# Editing a minibinder against a DUF2124 family protein

The target is a DUF2124 family protein from Methanomassiliicoccales.

Target sequence: MVKAEGISGLTKLFREALVDVDDASTILFVGSEAVCPPFAQLLAYAVRDHNMRFGFCPRAEWENSRTMRWVAGAGFQISKDPFEPGEADVIVILGGLAIPKFGCPVEDVKALISQIPKHRLVLAVGFMDAFRKAGWDTSLHLDVLIDGYMSAEVL

Starting binder sequence: MSEKEELEELLEKLKETFKLLAKLDDENKEYNEKYYKKFKKLAKEIEKFIKFNLDEEELYKEFKTEQEFYNFFLNLWINAVKFLLKQYEKK

A model of the two together, with the target as the first chain:
Amino acid sequence: MVKAEGISGLTKLFREALVDVDDASTILFVGSEAVCPPFAQLLAYAVRDHNMRFGFCPRAEWENSRTMRWVAGAGFQISKDPFEPGEADVIVILGGLAIPKFGCPVEDVKALISQIPKHRLVLAVGFMDAFRKAGWDTSLHLDVLIDGYMSAEVL
Amino acid sequence: MSEKEELEELLEKLKETFKLLAKLDDENKEYNEKYYKKFKKLAKEIEKFIKFNLDEEELYKEFKTEQEFYNFFLNLWINAVKFLLKQYEKK
């Protein structure tokens, strides 16, 4: 696990985790549709100078995966166009997924990863130690775990 | 007014403010200041329902333009309000 200092630390560590990944690679974000999309957009934005393609899969629901597209003035945005998870070279698990209110069982993520034979790297990007608190760091084979200091509270 | 109705009104305000994002122009300080005031008002309204612990100044540095900065927060807030409304759609 690598700790990020602030948002700049988070994006720096994410860029570093992808340093050996081919510039034209396909990246699939897996996260909670409630809180994760903007962070998927932030991370995709951090590597925007690469020639990568991005998708977002809500709660490991394969059939609901959508392509992320660059939009002038906004950066990468989740579109209505379907994304094929089987094309992913890199899988990025977002920490909101490990939070029971927002997420899904870890077994669903395991199943999703097992169905993507092409993948070469599994990253986790989380906040407030969410992956370790949920035991996902031992339940999943993660090549890199990045943890930041950020939270959201429903009032 | 019910919490659901408040969230529905907030969602419409967020969508309207999001549409106005395209009119931001570095050379029009007056318009940009009015937009920022709308943005900050929405930030306060959102805090009635959900609070994000995010460093706005740090996030501002991550984006090349103010438009991209506002886009991030407006998308965050729109998605959050939609999620909260979905919890009421059990009828």

All structures here are models of the target with its binder, and all binding outcomes are predicted, not measured.

## Design 1: E68A and N75T

The E68A/N75T variant gains a great deal of predicted affinity. The starting binder has no reliable placement, but now A68 in its helix 4 rests against target Y45 and A74 and forms a backbone hydrogen bond with G73. Binder T75 meets target P37, P38 and Q41, hydrogen bonding to Q41. Losing a charge and adding a methyl group may suit this fairly nonpolar surface, though neither edit is isolated. This becomes the parent sequence.

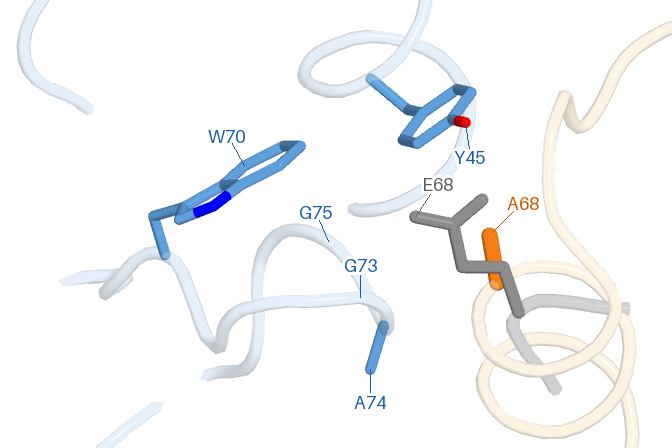
E68A beside target Y45, G73 and A74, with the old side chain gray, the new one orange and target residues blue. Each close-up shows one of several predicted models, with close polar atoms joined by dashes; the text follows the consensus of the predictions, so the two can differ.

## Design 2: E47D and F72W

E47D with F72W produces essentially unaltered predicted binding. Either acid at binder position 47, in helix 2, only grazes target L155. In helix 4, W72 keeps the phenylalanine's contacts with target P38, F39 and L42 and adds a hydrogen bond to the P38 backbone. Lost contacts at binder F18, E62 and Q67 may offset this. The parent sequence stays.

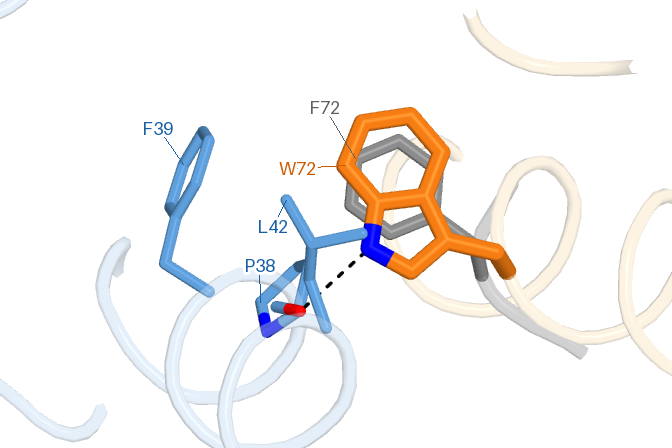
F72W beside target P38, F39 and L42.

## Design 3: L21F, N71F and F83Y

Carrying L21F, N71F and F83Y, the binder is impaired in modeled binding relative to the parent sequence. Its helix 1 loses the contact between position 21 and target A74. In helix 4, F71 still touches A74 but cannot replace the asparagine's hydrogen bonds to target Q77 and the A74 and F76 backbone, a plausible cost. Binder Y83 keeps the same neighbors, target K101 and F102. The edits are dropped.

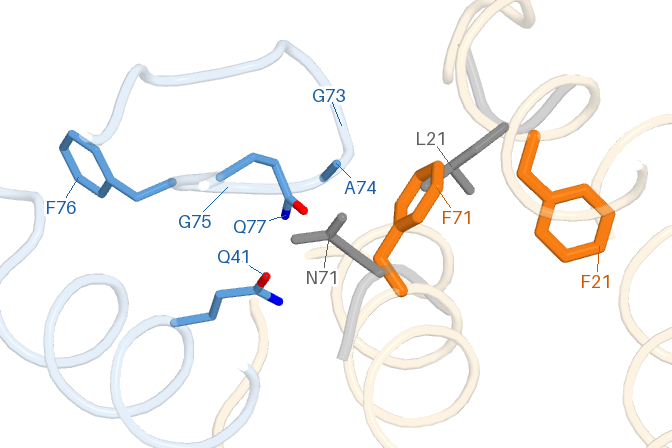
N71F and L21F near target A74, F76 and Q77.

## Design 4: E62R

Under E62R, predicted affinity moves sharply downward. In the parent sequence, E62 in helix 3 hydrogen bonds to target S8 and T11; with arginine, the model cannot settle on a complex. The longer, positive side chain probably suits those hydroxyls less well and may be repelled by nearby target R15. E62 stays.

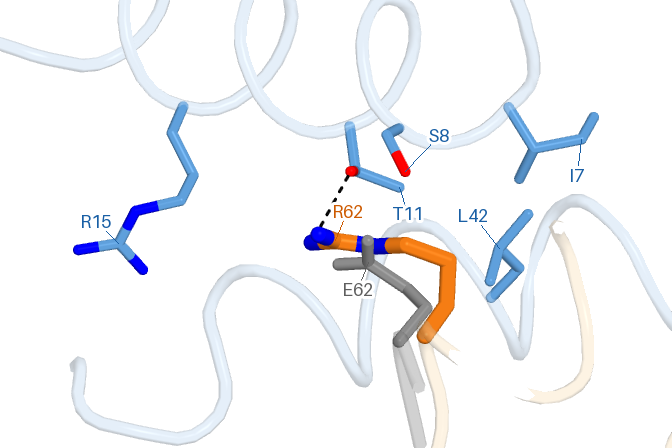
E62R near target S8, T11 and R15.

## Design 5: F52Y, T65A and L76M

For the F52Y/T65A/L76M variant, computed affinity falls far below that of the parent sequence. No dependable complex forms. In the parent, strand residue F52 lies against target A152, loop residue T65 hydrogen bonds to the target G73 backbone, and L76 in helix 4 touches target P38. Alanine cannot supply that side-chain bond, but any of the edits could be responsible, and none is kept.

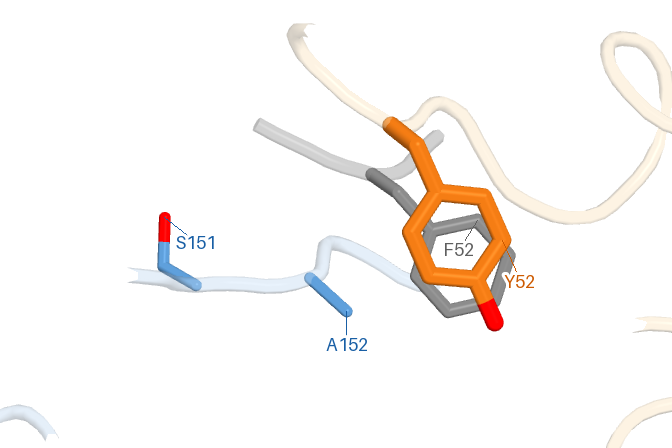
F52Y near target S151 and A152, with the variant laid onto the earlier design's pose.

## Design 6: E47K, L54Q and L59Y

The E47K/L54Q/L59Y variant is predicted to bind much more weakly than the parent sequence. Its position on the target becomes uncertain. Binder E47 is peripheral, whereas the parent's strand residue L54 contacts target M150 and its helix 3 residue L59 contacts target I7. A polar amide and a bulky phenol may fit these hydrophobic partners poorly. The edits are discarded.

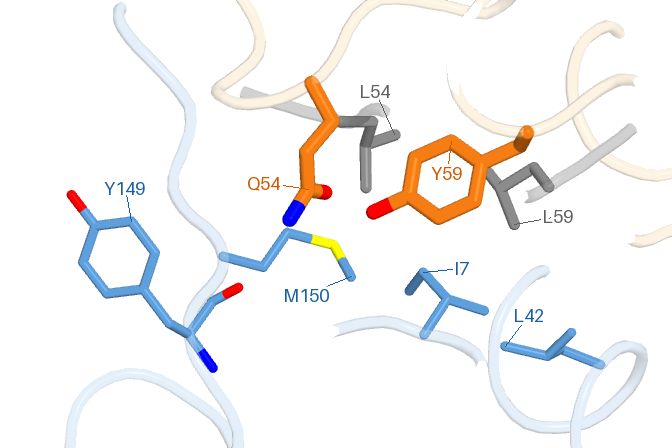
L59Y and L54Q near target I7, L42 and M150, with the variant overlaid on the earlier pose.

## Design 7: L21T and F52N

The L21T/F52N variant loses much of its predicted affinity. No convincing arrangement remains. Both edits put smaller, polar residues where the binder has nonpolar contacts, L21 with target A74 and F52 with target A152. This could weaken the interface or the binder's own fold. The parent sequence stays.

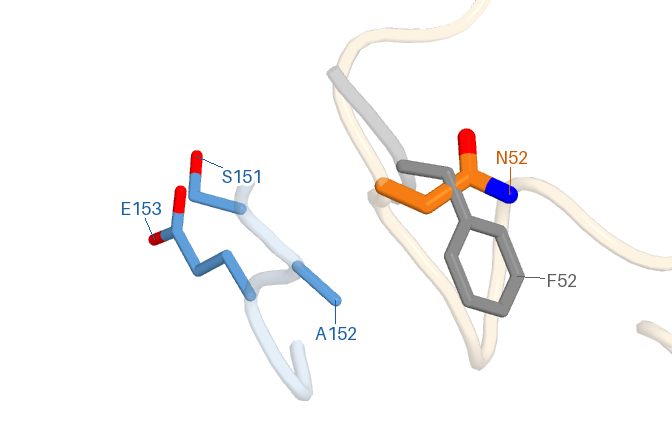
F52N near target S151, A152 and E153, with the variant overlaid on the earlier pose.

## Design 8: K64D, A68R and F72W

K64D, A68R and F72W together produce tighter predicted binding. In the binder's loop, D64 keeps the backbone hydrogen bond to target Y45, adds another bond to it and forms a salt bridge with target R48. Binder R68 lies along target Y45, W70 and G73 and bonds to the A72 backbone, though its charge sits close to R48. Binder W72 again bonds to the target P38 backbone.

Since F72W brings no net gain in design 2, the new charge pairing is an attractive explanation, but it is not tested alone. This becomes the parent sequence.

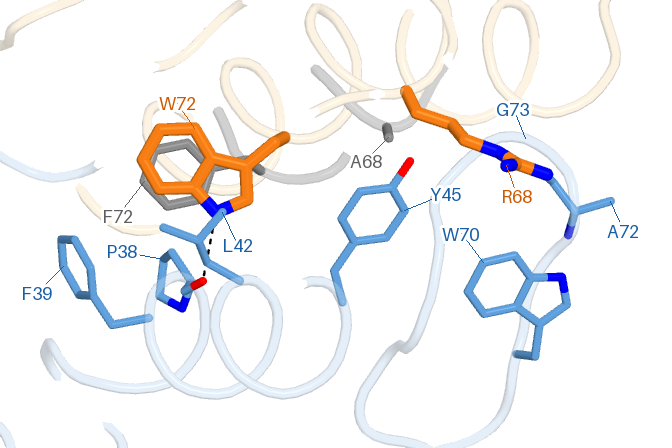
A68R and F72W with target P38, F39, L42, Y45 and W70.

## Design 9: F49A, F63L and Q67L

Carrying F49A, F63L and Q67L, the binder is severely impaired in predicted binding. The model no longer places it reliably. The parent's loop residue F63 sits against target L42 and Y45, which leucine may cover less well, and its Q67 touches target G73. Binder F49 bonds to target L155 through the backbone, so that contact does not explain a side-chain preference. None is retained.

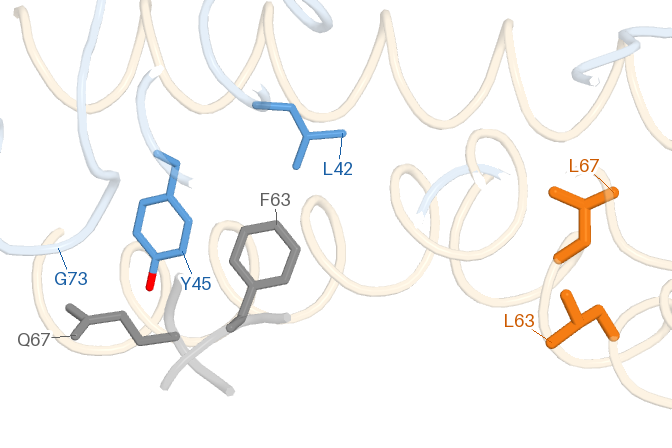
F63L and Q67L near target L42, Y45 and G73, with the variant overlaid on the earlier pose.

## Design 10: E62D and F63Y

Under E62D and F63Y, computed affinity moves steeply downward. These conservative edits leave no trustworthy complex. The parent's E62 hydrogen bonds to target T11 and forms a salt bridge with R15, and aspartate may be too short to do both. Binder Y63 would bring a hydroxyl toward target L42 and Y45. Either could matter, and both are dropped.

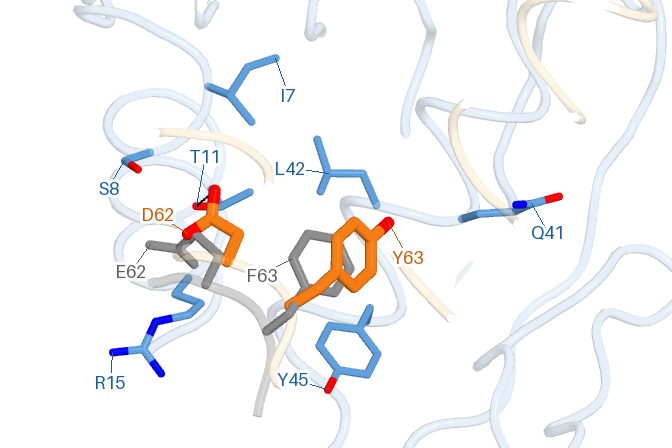
E62D and F63Y near target T11, R15, L42 and Y45.

## Design 11: E47Q, I50L and E62Y

For the E47Q/I50L/E62Y variant, predicted affinity falls greatly. The binding geometry is unresolved. Binder Y62 cannot form the salt bridge to target R15, consistent with a preference for glutamate. I50L also reshapes a strand residue lying against target A152 and V154, while binder position 47 has little contact to lose. The parent sequence stays.

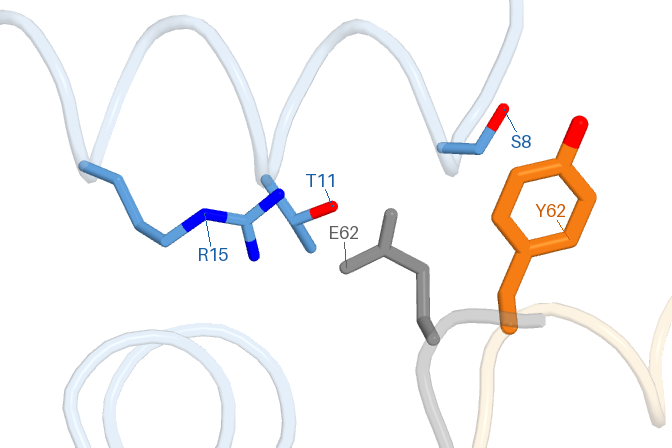
E62Y near target S8, T11 and R15, with the variant overlaid on the earlier pose.

## Design 12: F18R, F49L and N79Y

Modeled binding of the F18R/F49L/N79Y variant is far weaker than that of the parent sequence. No well-defined complex emerges. F18R puts a charge where helix 1 meets target A74 and Q77, and F49L alters the residue whose backbone pairs with target L155. N79Y removes a helix 4 amide that bonds to the target A34 backbone. Their effects cannot be separated here, and the set is discarded.

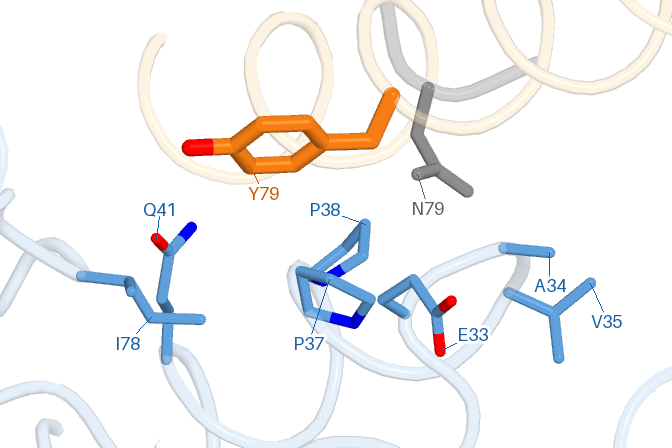
N79Y near target A34, P37 and P38, with the variant overlaid on the earlier pose.

## Design 13: F18L, D64G and N79P

The F18L/D64G/N79P variant suffers a large loss of predicted affinity. Its docking becomes uncertain. Binder G64 has no carboxylate for target R48, L18 offers less surface to target A74 and Q77, and P79 probably distorts helix 4 beside target P38. The parent sequence stays.

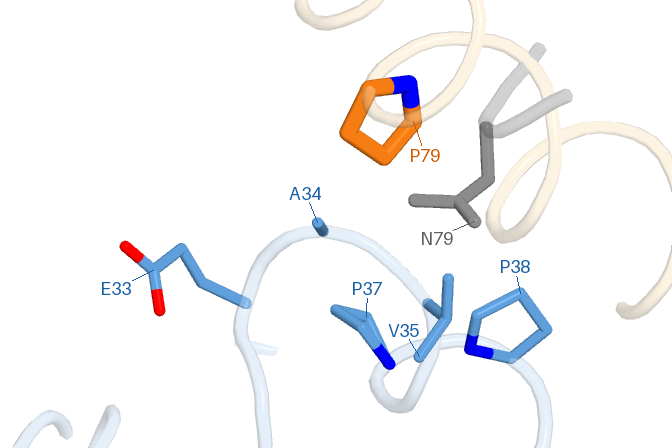
N79P near target A34, P37 and P38, with the variant overlaid on the earlier pose.

## Design 14: N79Y

N79Y alone produces tighter predicted binding. Binder position 79 gives up its hydrogen bond to the target A34 backbone and now lies against P37 as well as P38. Aromatic rings pair well with proline rings, which probably repays the lost bond. The close approach of binder R68 to target R48 also disappears. This result points to F18R, F49L or both as the trouble in design 12. The variant becomes the parent sequence.

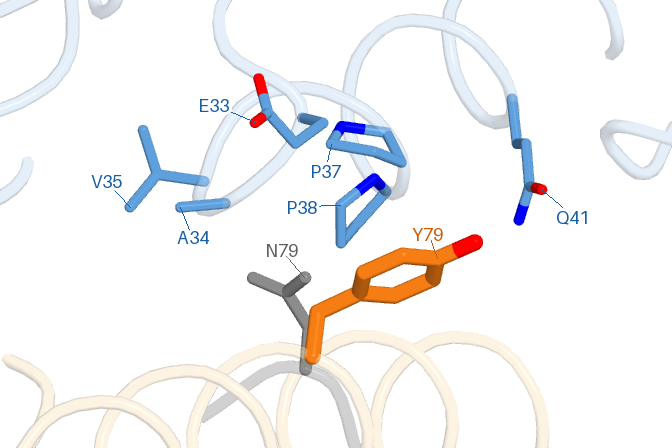
N79Y with target A34, P37 and P38.

## Design 15: L59Q

Carrying L59Q, the binder is greatly impaired in predicted binding. Leucine bridges target I7 and L42, whereas glutamine touches only I7. Binder W72 also loses its packing with target P38 and F39, and new contacts at binder E58, W72 and Y79 do not compensate. Together with design 6, this suggests the site wants a nonpolar side chain of leucine's size. L59 stays.

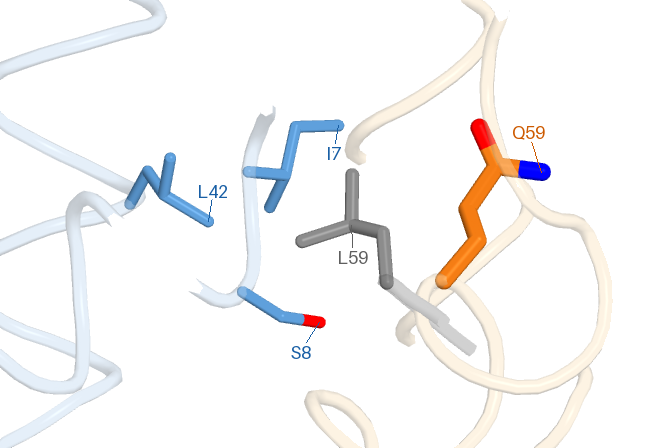
L59Q near target I7, S8 and L42.

## Design 16: F52V and N53K

Under F52V and N53K, modeled affinity moves far downward. The binder shifts on the target. Its V52 still touches target A152, but position 53 trades a backbone hydrogen bond with target S151 for contact with L155. Binder F49 loses its backbone bond to L155, and I50 leaves A152. The strand pairing appears disrupted, and neither edit is kept.

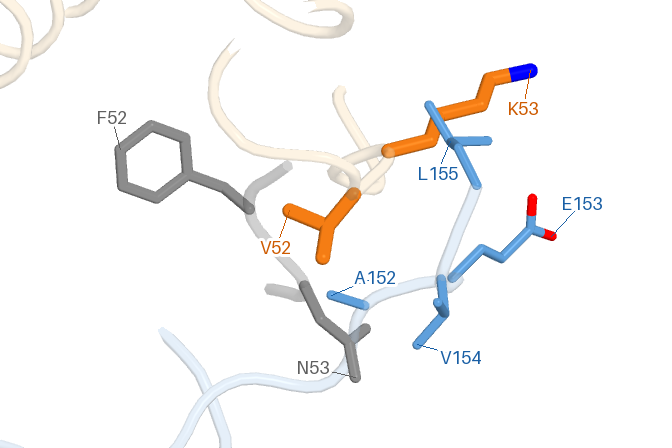
F52V and N53K near target A152 through L155, with the old binder laid onto the new pose.

## Design 17: K51G, F52V and N71H

For the K51G/F52V/N71H variant, predicted affinity falls heavily. The model finds no secure placement. Binder K51 pairs with the target E153 backbone, and flexible glycine may destabilize that strand, especially beside a smaller residue 52. Binder N71 now only brushes target G73 and A74, so its contacts explain little. The parent sequence stays.

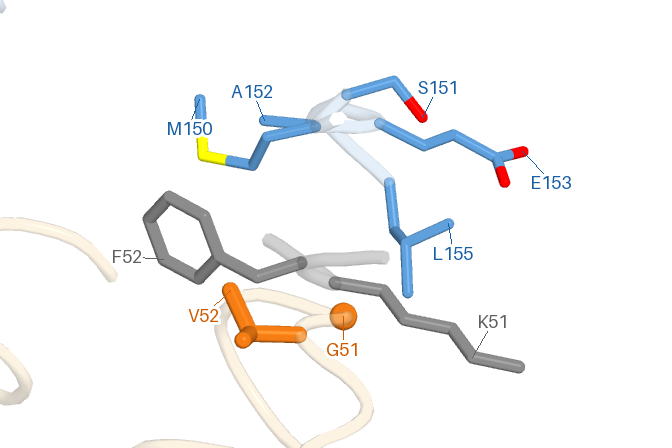
K51G and F52V near target S151, A152 and E153, with the variant overlaid on the earlier pose.

## The resulting binder

Design 14 is the best overall, carrying K64D, E68R, F72W, N75T and N79Y. It has a confidently modeled interface and far stronger predicted binding than the start.

Final binder sequence: MSEKEELEELLEKLKETFKLLAKLDDENKEYNEKYYKKFKKLAKEIEKFIKFNLDEEELYKEFDTEQRFYNWFLTLWIYAVKFLLKQYEKK

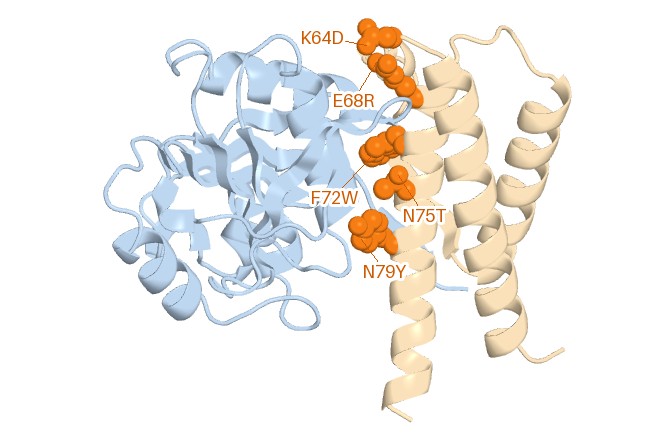
The whole final complex, with the target pale blue, the binder pale orange and side chains that differ from the start as orange spheres.

## What this target wants

The predictions favor a binder whose residues 49 to 55 run along the target's C-terminal strand, making backbone bonds to target S151, E153 and L155. Nonpolar binder residues I50, F52 and L54 cover target V154, A152 and M150. Every design replacing F52 fares much worse, though always with other edits present.

They also favor hydrophobic cover from target I7 across L42 to P37 and P38. Binder L59 and F63 supply part of it, and helix 4 adds W72, T75, L76 and Y79. Single edits support leucine over glutamine at 59 and tyrosine over asparagine at 79. Beside this patch, the models favor binder acids facing target arginines: E62 for R15 and D64 for R48, with binder R68 lying along target Y45.

The changes to avoid, according to these predictions, are a positive charge at binder position 62 and a polar residue at 59. Grouped edits also caution against shortening E62, disturbing the strand, or replacing binder F18, F49 and F63.